Biochemist: The target is an AbiEii toxin, a nucleotidyl transferase of a type IV toxin-antitoxin system, from Onygenales: MTTILTIAELSLAATTLARALTACHAEYAIIGGAGVALHAQRFNLTAHPTADIDAIIQPNPARGINADSISRTLRTEFPDQFTSVSQYGVSLPAILLQRGDQPLVVEIELFDVETWPGRPQYDLSRASNARRAVQVGGQTVHVMSVAWLLREKIVTQAQREGSKKEASDILDITCLATIASDRELDCETEEFVRALRRLLEKRPELEESLRRVVKYTNDFERVAECGFAKTKSFKTGQ

The starting design is a 73-residue minibinder: MGVMRVYLLAKFLIEVALENGLTSYEEVRSSDNPEVREIRRNLRELFDESAVPYITYKDLLKAVLEREKRKRR

Predicted structure:
């Protein structure tokens, strides 16, 4: 039960969240479909529509900051901009916007590595988890890098194959693969290789774009493991 | 997106379970305590609906249980 955001609404939601997180002294990065859409905006591309905003929070024990504490702080310290949404007796923060005369509630999910220690990709202190400062209406919004988002989406689409969310994952991958730099993604983990192979089996039309962005070191076995055809050259610009 | 809703409901389940003296995954999974049973049913439903990536239902509960037990020491 979510409402698809226009680009203007997404921009307003993202900047509202960014200002509040900055005021809380929280290091953060937007992820998920919202992150994809903000990168697509930079390149005048159309991303898959999104209805919510997900973000990573970097824990800071000295300031009492983590995803859980920030979730509460947004609702208590910024009540003009944030409200609560509840299901099964649990509540989450949401951004309160207007769509004409109607309230528009934009759900937020905040993640951190303390909550999800098996997901080291949430640890913003690691160099491999790079963020990009994106300008949104003249305001800085921190978003996870294109490479990070693309890797995350490739792994996620395989993990939730058959679900309602698979199609949107694949659309986001298509968008991100257009934006990503040549050879930006390493095929270093078995999990990523399996996910990429499965994706290419389902969507062989993505081979050309993903071949451009996945890093090769002329290792034909690694190329074959990812599901790319061995006979094509990756070094020429044709 | 529902992954944080799932996490928060799991946390609620574990909080109630710990308040009732249930301290292991098997105790939480098998308890017939009415409060625990109701929350556990809701959590299973939400977990299935949310298509949670990266973690199984069992591993989620175990992780949340260990985290909540550490907070109480």
């Amino acid at each position: 039960m979510t409402t698809i955001l226009t680009i203007a609404e997404l921009s307003l939601a993202a900047t509202t969240l960014a200002r509040a997180l900055t005021a809380c002294h929280a290091e953060y990065a937007i992820i998920g479909g919202a992150g994809v859409a903000l990168h697509a905006q930079r390149f005048n591309l159309t991303a898959h529509p999104t209805a919510d905003i997900d973000a990573i929070i970097q824990p800071n024990p000295a300031r009492g900051i983590n995803a859980d504490s920030i979730s509460r702080t947004l609702r208590t310290e910024f009540p003009d901009q944030f409200t609560s949404v509840s299901q099964y007796g649990v509540s989450l923060p949401a951004i309160l916007l207007q769509r004409g005369d109607q309230p528009l509630v934009v759900e937020i999910e905040l993640f951190d590595v303390e909550t999800w220690p098996g997901r080291p990709q949430y640890d913003l202190s690691r160099a491999s988890n790079a963020r990009r400062a994106v300008q949104v209406g003249g305001q800085t919004v921190h978003v996870m890098s294109v490479a990070w988002l693309l890797r995350e989406k490739i792994v996620t689409q395989a993990q939730r194959e058959g679900s309602k969310k698979e199609a949107s994952d694949i659309l986001d991958i298509t968008c991100l693969a257009t934006i990503a730099s040549d050879r930006e993604l390493d095929c270093e983990t078995e999990e990523f290789v399996r996910a990429l192979r499965r994706l290419l089996e389902k969507r062989p039309e993505l081979e050309e774009s993903l071949r451009r962005v996945v890093k090769y070191t002329n290792d034909f076995e690694r190329v074959a493991e990812c599901g790319f055809a061995k006979t094509k050259s990756f070094k020429t610009g044709q | 997106m529902g992954v944080m809703r799932v996490y928060l409901l799991a946390k609620f389940l574990i909080e109630v379970a710990l308040e009732n003296g249930l301290t292991s995954y098997e105790e939480v999974r098998s308890s017939d305590n009415p409060e625990v049973r109701e929350i556990r049913r809701n959590l299973r439903e939400l977990f299935d609906e949310s298509a949670v990536p990266y973690i199984t239902y069992k591993d989620l509960l175990k992780a949340v249980l260990e985290r909540e037990k550490r907070k109480r020491r």

How does it sit?

Structural biologist: Its first helix lies against the target's strands around Val90, Leu92 and Glu109, and reaches the loop carrying Trp116. Its third helix touches the target's Tyr88, the following loop meets the target's Glu152, Thr156 and Gln159, and its fourth helix rests beside the Trp116 loop. All these structures and binding effects come from prediction, with no laboratory measurement behind them.

Biochemist: M1K, at the binder's N-terminus: good idea or bad idea for binding?

Structural biologist: Neither, really. Predicted binding holds steady. Met1 rests against the target's Asp52, Asp54 and Glu109. Lysine leaves those acids and makes only a backbone hydrogen bond to the target's Lys165, so its charge finds no partner. We keep methionine.

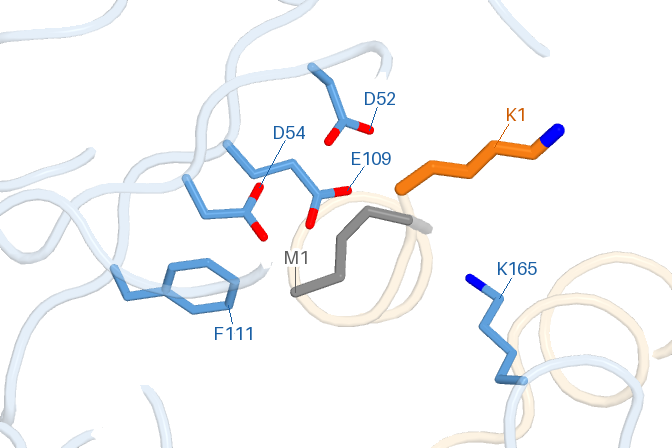
M1K near the target's Asp52, Asp54, Glu109 and Lys165, with the old side chain gray, the new one orange and target residues blue. Here and below, any dashes link polar atoms that lie close in one sampled model; some don't hold up in repeat predictions, and the text doesn't count them.

Biochemist: Does L46Y, in the third helix, bring stronger binding than the working design's?

Structural biologist: No, predicted binding weakens sharply. Leu46 packs against the target's Tyr88, whereas the tyrosine mutant cannot be placed on the target with any confidence. The larger, hydroxyl-bearing ring may not fit, but there are no reliable contacts to check that against. Leucine stays.

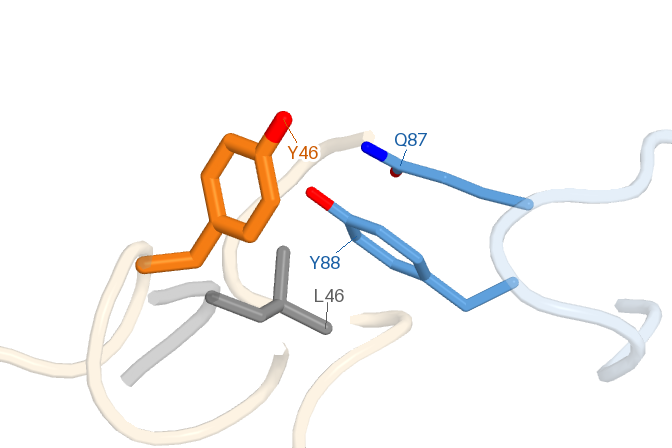
L46Y, overlaid on the earlier design's pose, beside the target's Gln87 and Tyr88.

Biochemist: Rate R67M, in the fourth helix, as a change to binding.

Structural biologist: Neutral, most likely, going by the prediction. Arg67 hydrogen-bonds to the backbone of the target's Glu114 and lies against Thr115. Methionine gives up both and only grazes the target's Trp116, which suggests those contacts contribute little. With nothing gained, arginine remains.

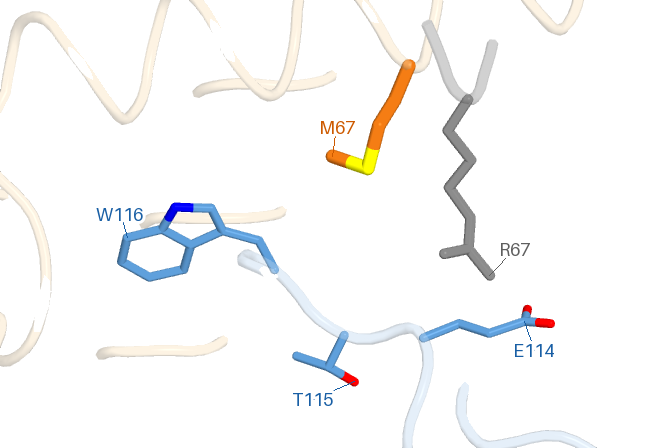
R67M beside the target's Glu114, Thr115 and Trp116.

Biochemist: Is binding preserved, improved or reduced following L8N, in the first helix?

Structural biologist: Reduced, in the model. Leu8 covers the target's Val90 and Leu92, while asparagine reaches only Val90. A small polar amide is probably a poor cover for that hydrophobic patch, so we keep leucine.

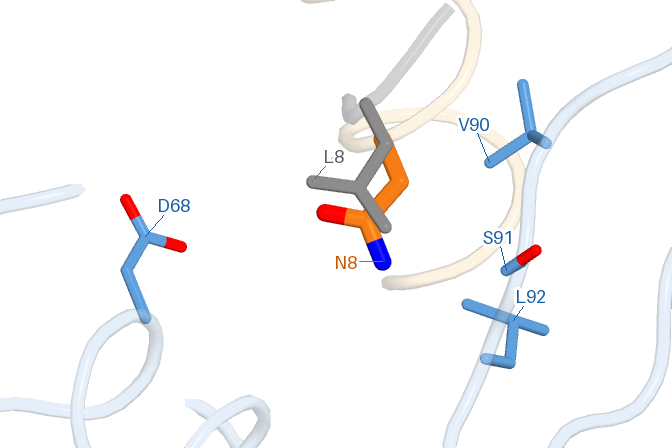
L8N with the target's Val90, Ser91 and Leu92.

Biochemist: Does R5W, in the same helix, improve binding, or is it a liability?

Structural biologist: It improves predicted binding. Arg5 forms a salt bridge with the target's Glu107, hydrogen-bonds to Gln87 and touches Leu92. Tryptophan spreads across the target's Val85, Ser86, Gln87, Val90, Ser91 and Leu92, and still engages Glu107 through a hydrogen bond. The binder's Met4 also gains contact with the target's Leu92, though Met1 loses the target's Asp54. Broad packing by the indole seems to outweigh the lost salt bridge. This mutant becomes the working design.

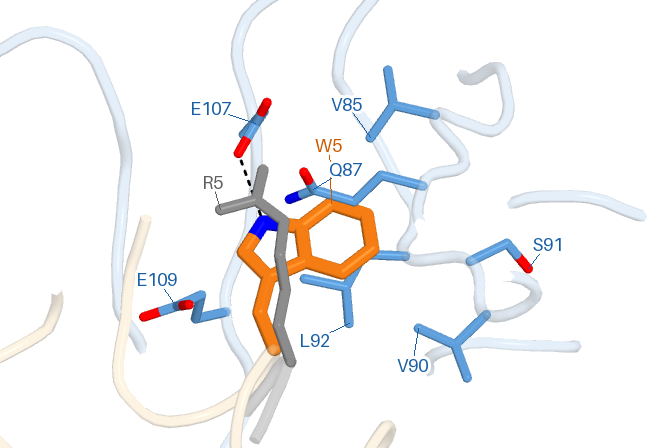
R5W among the target's Val85, Gln87, Val90, Leu92 and Glu107.

Biochemist: Then W5F: good idea or bad idea?

Structural biologist: Bad idea; predicted binding drops. Phenylalanine keeps the target's Val85, Gln87, Val90 and Leu92, but misses Ser86 and Ser91 and has no NH to offer Glu107. The binder's Tyr7 and Leu60 also lose the target's Trp116, and Met1 loses its bond to the target's Lys165. The site appears to reward both the indole's size and its donor, so Trp5 stays.

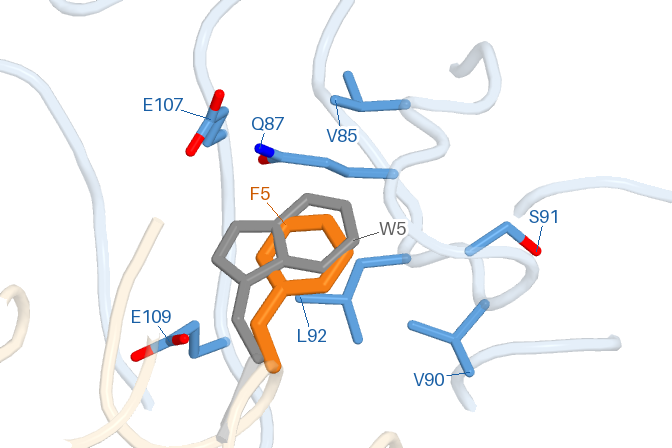
W5F among the target's Val85, Gln87, Val90, Leu92 and Glu107.

Biochemist: Does L46F give stronger binding than the working design?

Structural biologist: No, binding is predicted to weaken. Phenylalanine keeps leucine's contact with the target's Tyr88 and adds Gln87, but the binder's Leu9 loses its own hold on Tyr88. Both aromatics tried here fare worse than leucine, perhaps because a ring crowds this spot. Leu46 is retained.

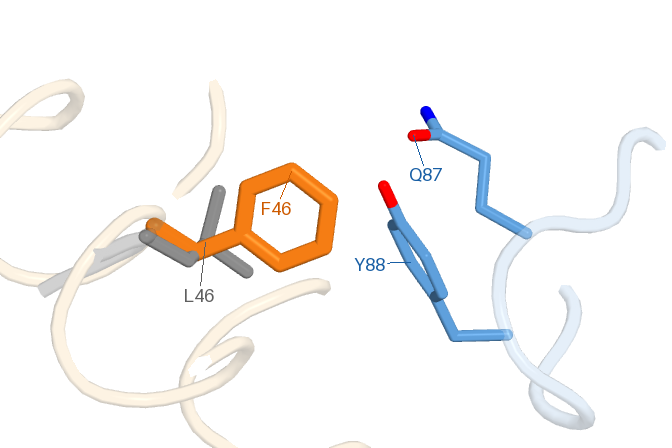
L46F beside the target's Gln87 and Tyr88.

Biochemist: Rate A51G, in the loop after the third helix.

Structural biologist: Harmful, most likely, on the computed result. Ala51 sits against the target's Arg160, which glycine hardly reaches, and the binder's Arg67 loses its bond to the target's Glu114 backbone. Removing the methyl group may both cost packing and loosen the loop. We keep alanine.

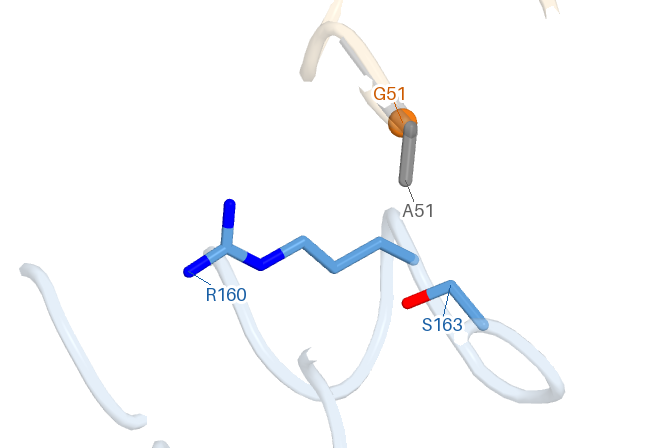
A51G near the target's Arg160 and Ser163.

Biochemist: Further along that loop, does Y54L preserve, improve or reduce binding?

Structural biologist: It reduces predicted binding. Tyr54 packs against the target's Arg119, Glu152 and Gln159, with a hydrogen bond to Glu152 and a backbone one to Gln159. Leucine retains only the Gln159 packing. It presumably lacks the reach and the hydroxyl for this partly polar site, so tyrosine stays.

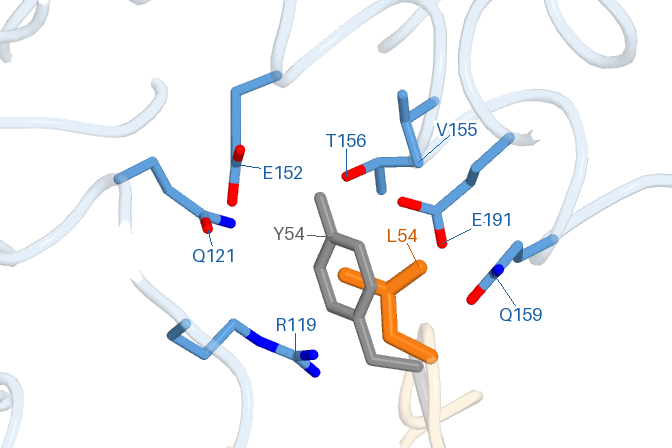
Y54L among the target's Arg119, Gln121, Glu152, Thr156 and Gln159.

Biochemist: Is V3W, at the start of the first helix, an improvement or a liability?

Structural biologist: Neither; it's predicted to be neutral. Val3 packs against the target's Phe111. Tryptophan keeps that and adds contact with Trp116 and a backbone hydrogen bond to Glu109. The binder's Tyr54 gains a bond to the target's Gln121, while Met1 loses its bond to the target's Lys165. Extra bulk apparently buys little here, and valine remains.

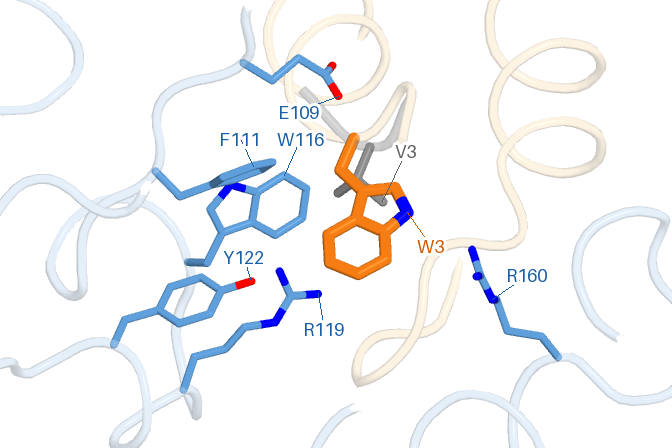
V3W beside the target's Glu109, Phe111, Trp116 and Arg119.

Biochemist: F12K, further down that helix: good idea or bad idea?

Structural biologist: Good idea; predicted affinity rises. Both side chains pack against the target's Val90, so the local contacts don't explain it. The gains lie elsewhere: the binder's Tyr54 engages the target's Gln121 and Thr156, and the binder's Arg67 bonds to the backbone of the target's Thr115. Lysine may suit an interface edge, where its hydrocarbon stem can pack while its charge stays solvated. The working design now carries Trp5 and Lys12.

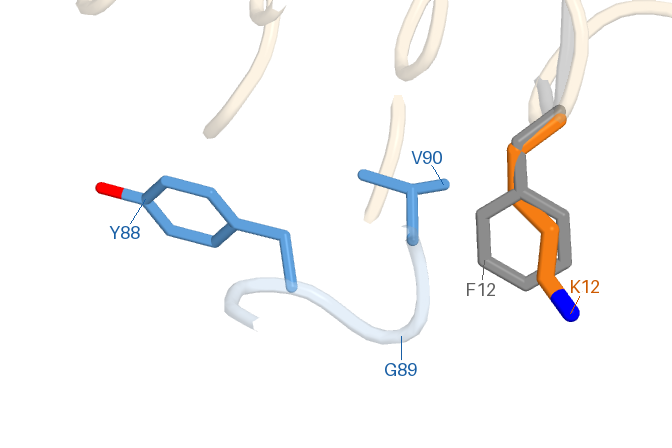
F12K beside the target's Tyr88, Gly89 and Val90.

Biochemist: Does Y54E bind more strongly than that working design?

Structural biologist: No, it's expected to bind more weakly. Tyrosine's packing and its hydrogen bonds to the target's Gln121, Glu152 and Gln159 all disappear, and glutamate ends up near the target's Glu191, a like charge. The neighboring binder residues Pro53 and Ile55 shift contacts too. Repulsion may contribute, but uncharged leucine also does worse, so losing tyrosine's ring and hydroxyl is the likely common cause. Tyr54 stays.

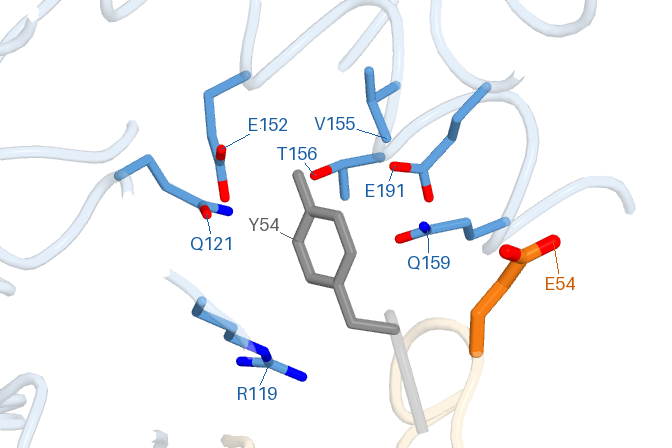
Y54E among the target's Arg119, Gln121, Glu152, Gln159 and Glu191.

Biochemist: Rate V52H, in the same loop.

Structural biologist: Harmful, most likely, and the predicted loss is large. Val52 packs against the target's Trp116, while histidine merely brushes Arg119. The binder's Pro53 trades its backbone bond to the target's Arg119 for one to Gln159, and the binder's Val3 and Tyr7 lose the target's Trp116 and Thr115, respectively. I infer that a compact hydrophobic residue helps seat both loop and helix. We keep valine.

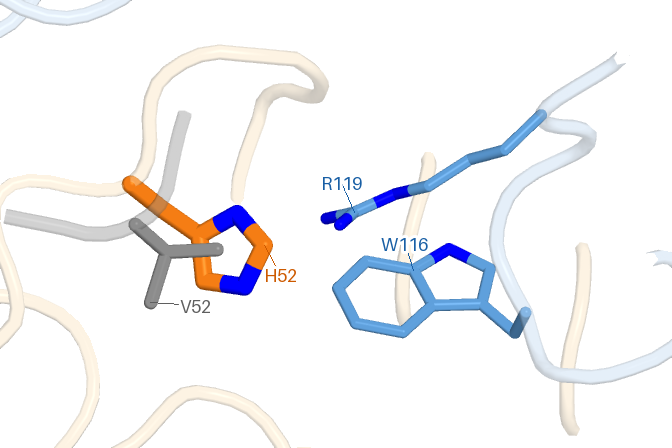
V52H near the target's Trp116 and Arg119.

Biochemist: Is binding preserved, improved or reduced with K11H, in the first helix?

Structural biologist: Reduced, according to the prediction. Neither residue makes a lasting contact with the target, so there is no direct explanation. Elsewhere, the binder's Pro53, Ile55 and Arg67 lose contacts with the target's Arg119, Pro117 and Thr115, respectively. The effect may be indirect, as histidine favors helices less than lysine does. Lys11 stays.

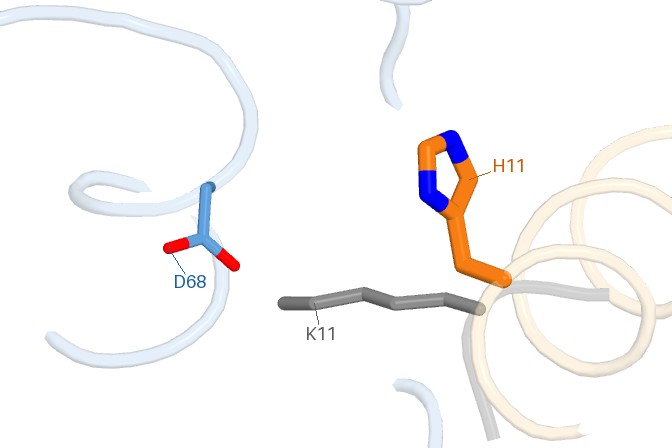
K11H with the target's Asp68.

Biochemist: Does Y7H, one helical turn earlier, improve binding, or is it a liability?

Structural biologist: It's a predicted liability. Tyr7 lies against the target's Thr115 and Trp116, and histidine keeps only Thr115. The binder's Met4 picks up Thr115 as well, but Ile55 loses the target's Pro117. The smaller, more polar ring is probably a poorer partner for Trp116, so tyrosine remains.

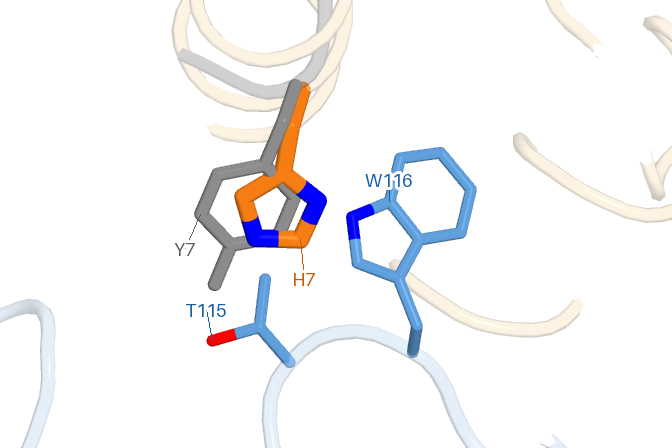
Y7H beside the target's Thr115 and Trp116.

Biochemist: V3E: good idea or bad idea?

Structural biologist: Good idea; computed binding strengthens. Glutamate keeps the packing against the target's Phe111 and the backbone bond to Glu109 that valine makes in the current working design. It gives up Trp116 but forms a salt bridge with the target's Arg119. The binder's Trp5 gains a backbone bond to the target's Glu109, while Ile55 loses the target's Pro117. Since tryptophan is neutral here, charge pairing seems to matter more than bulk. This mutation is carried forward.

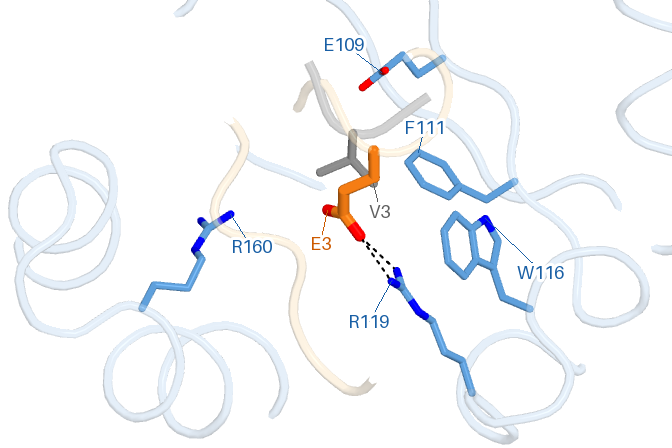
V3E beside the target's Glu109, Phe111, Trp116 and Arg119.

Biochemist: Which design comes out best overall?

Structural biologist: The one combining R5W, F12K and V3E. It is predicted to bind far better than the starting design, with a confidently modelled interface in which Lys12 also hydrogen-bonds to the backbone of the target's Tyr88. Its sequence is: MGEMWVYLLAKKLIEVALENGLTSYEEVRSSDNPEVREIRRNLRELFDESAVPYITYKDLLKAVLEREKRKRR

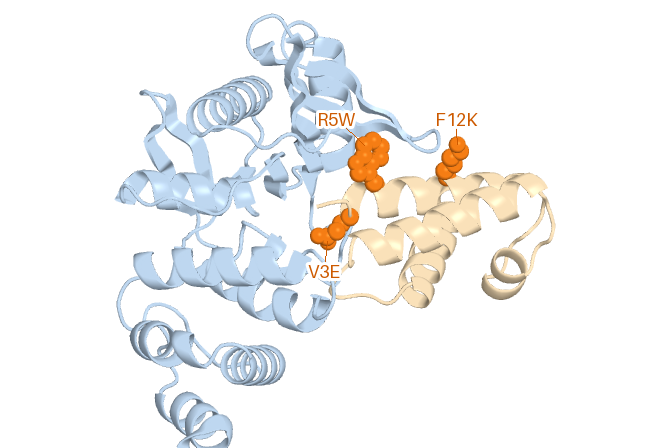
The whole final complex, with the target pale blue, the binder pale orange and the side chains that differ from the start as orange spheres.

Biochemist: So what does this target want from a binder?

Structural biologist: The predictions favor a first helix whose start makes backbone hydrogen bonds to the target's Glu109, with Met4 packed alongside. They favor tryptophan at binder position 5, covering the strands and bonding to the target's Glu107, and leucine at 8, over the target's Val90 and Leu92. Glutamate at 3 pairs with the target's Arg119, tyrosine at 7 meets the target's Trp116, and lysine is preferred at 11 and 12, for less clear reasons.

Beyond that helix, they favor leucine at binder position 46 against the target's Tyr88, alanine at 51, valine at 52, and tyrosine at 54 bonding to the target's Gln121 and Glu152. Positions 1 and 67 tolerate the changes tried. The predictions argue against aromatic rings at 46, glycine at 51, histidine at 7, 11 or especially 52, and smaller side chains at 5, 8 or 54, including an acid near the target's Glu191.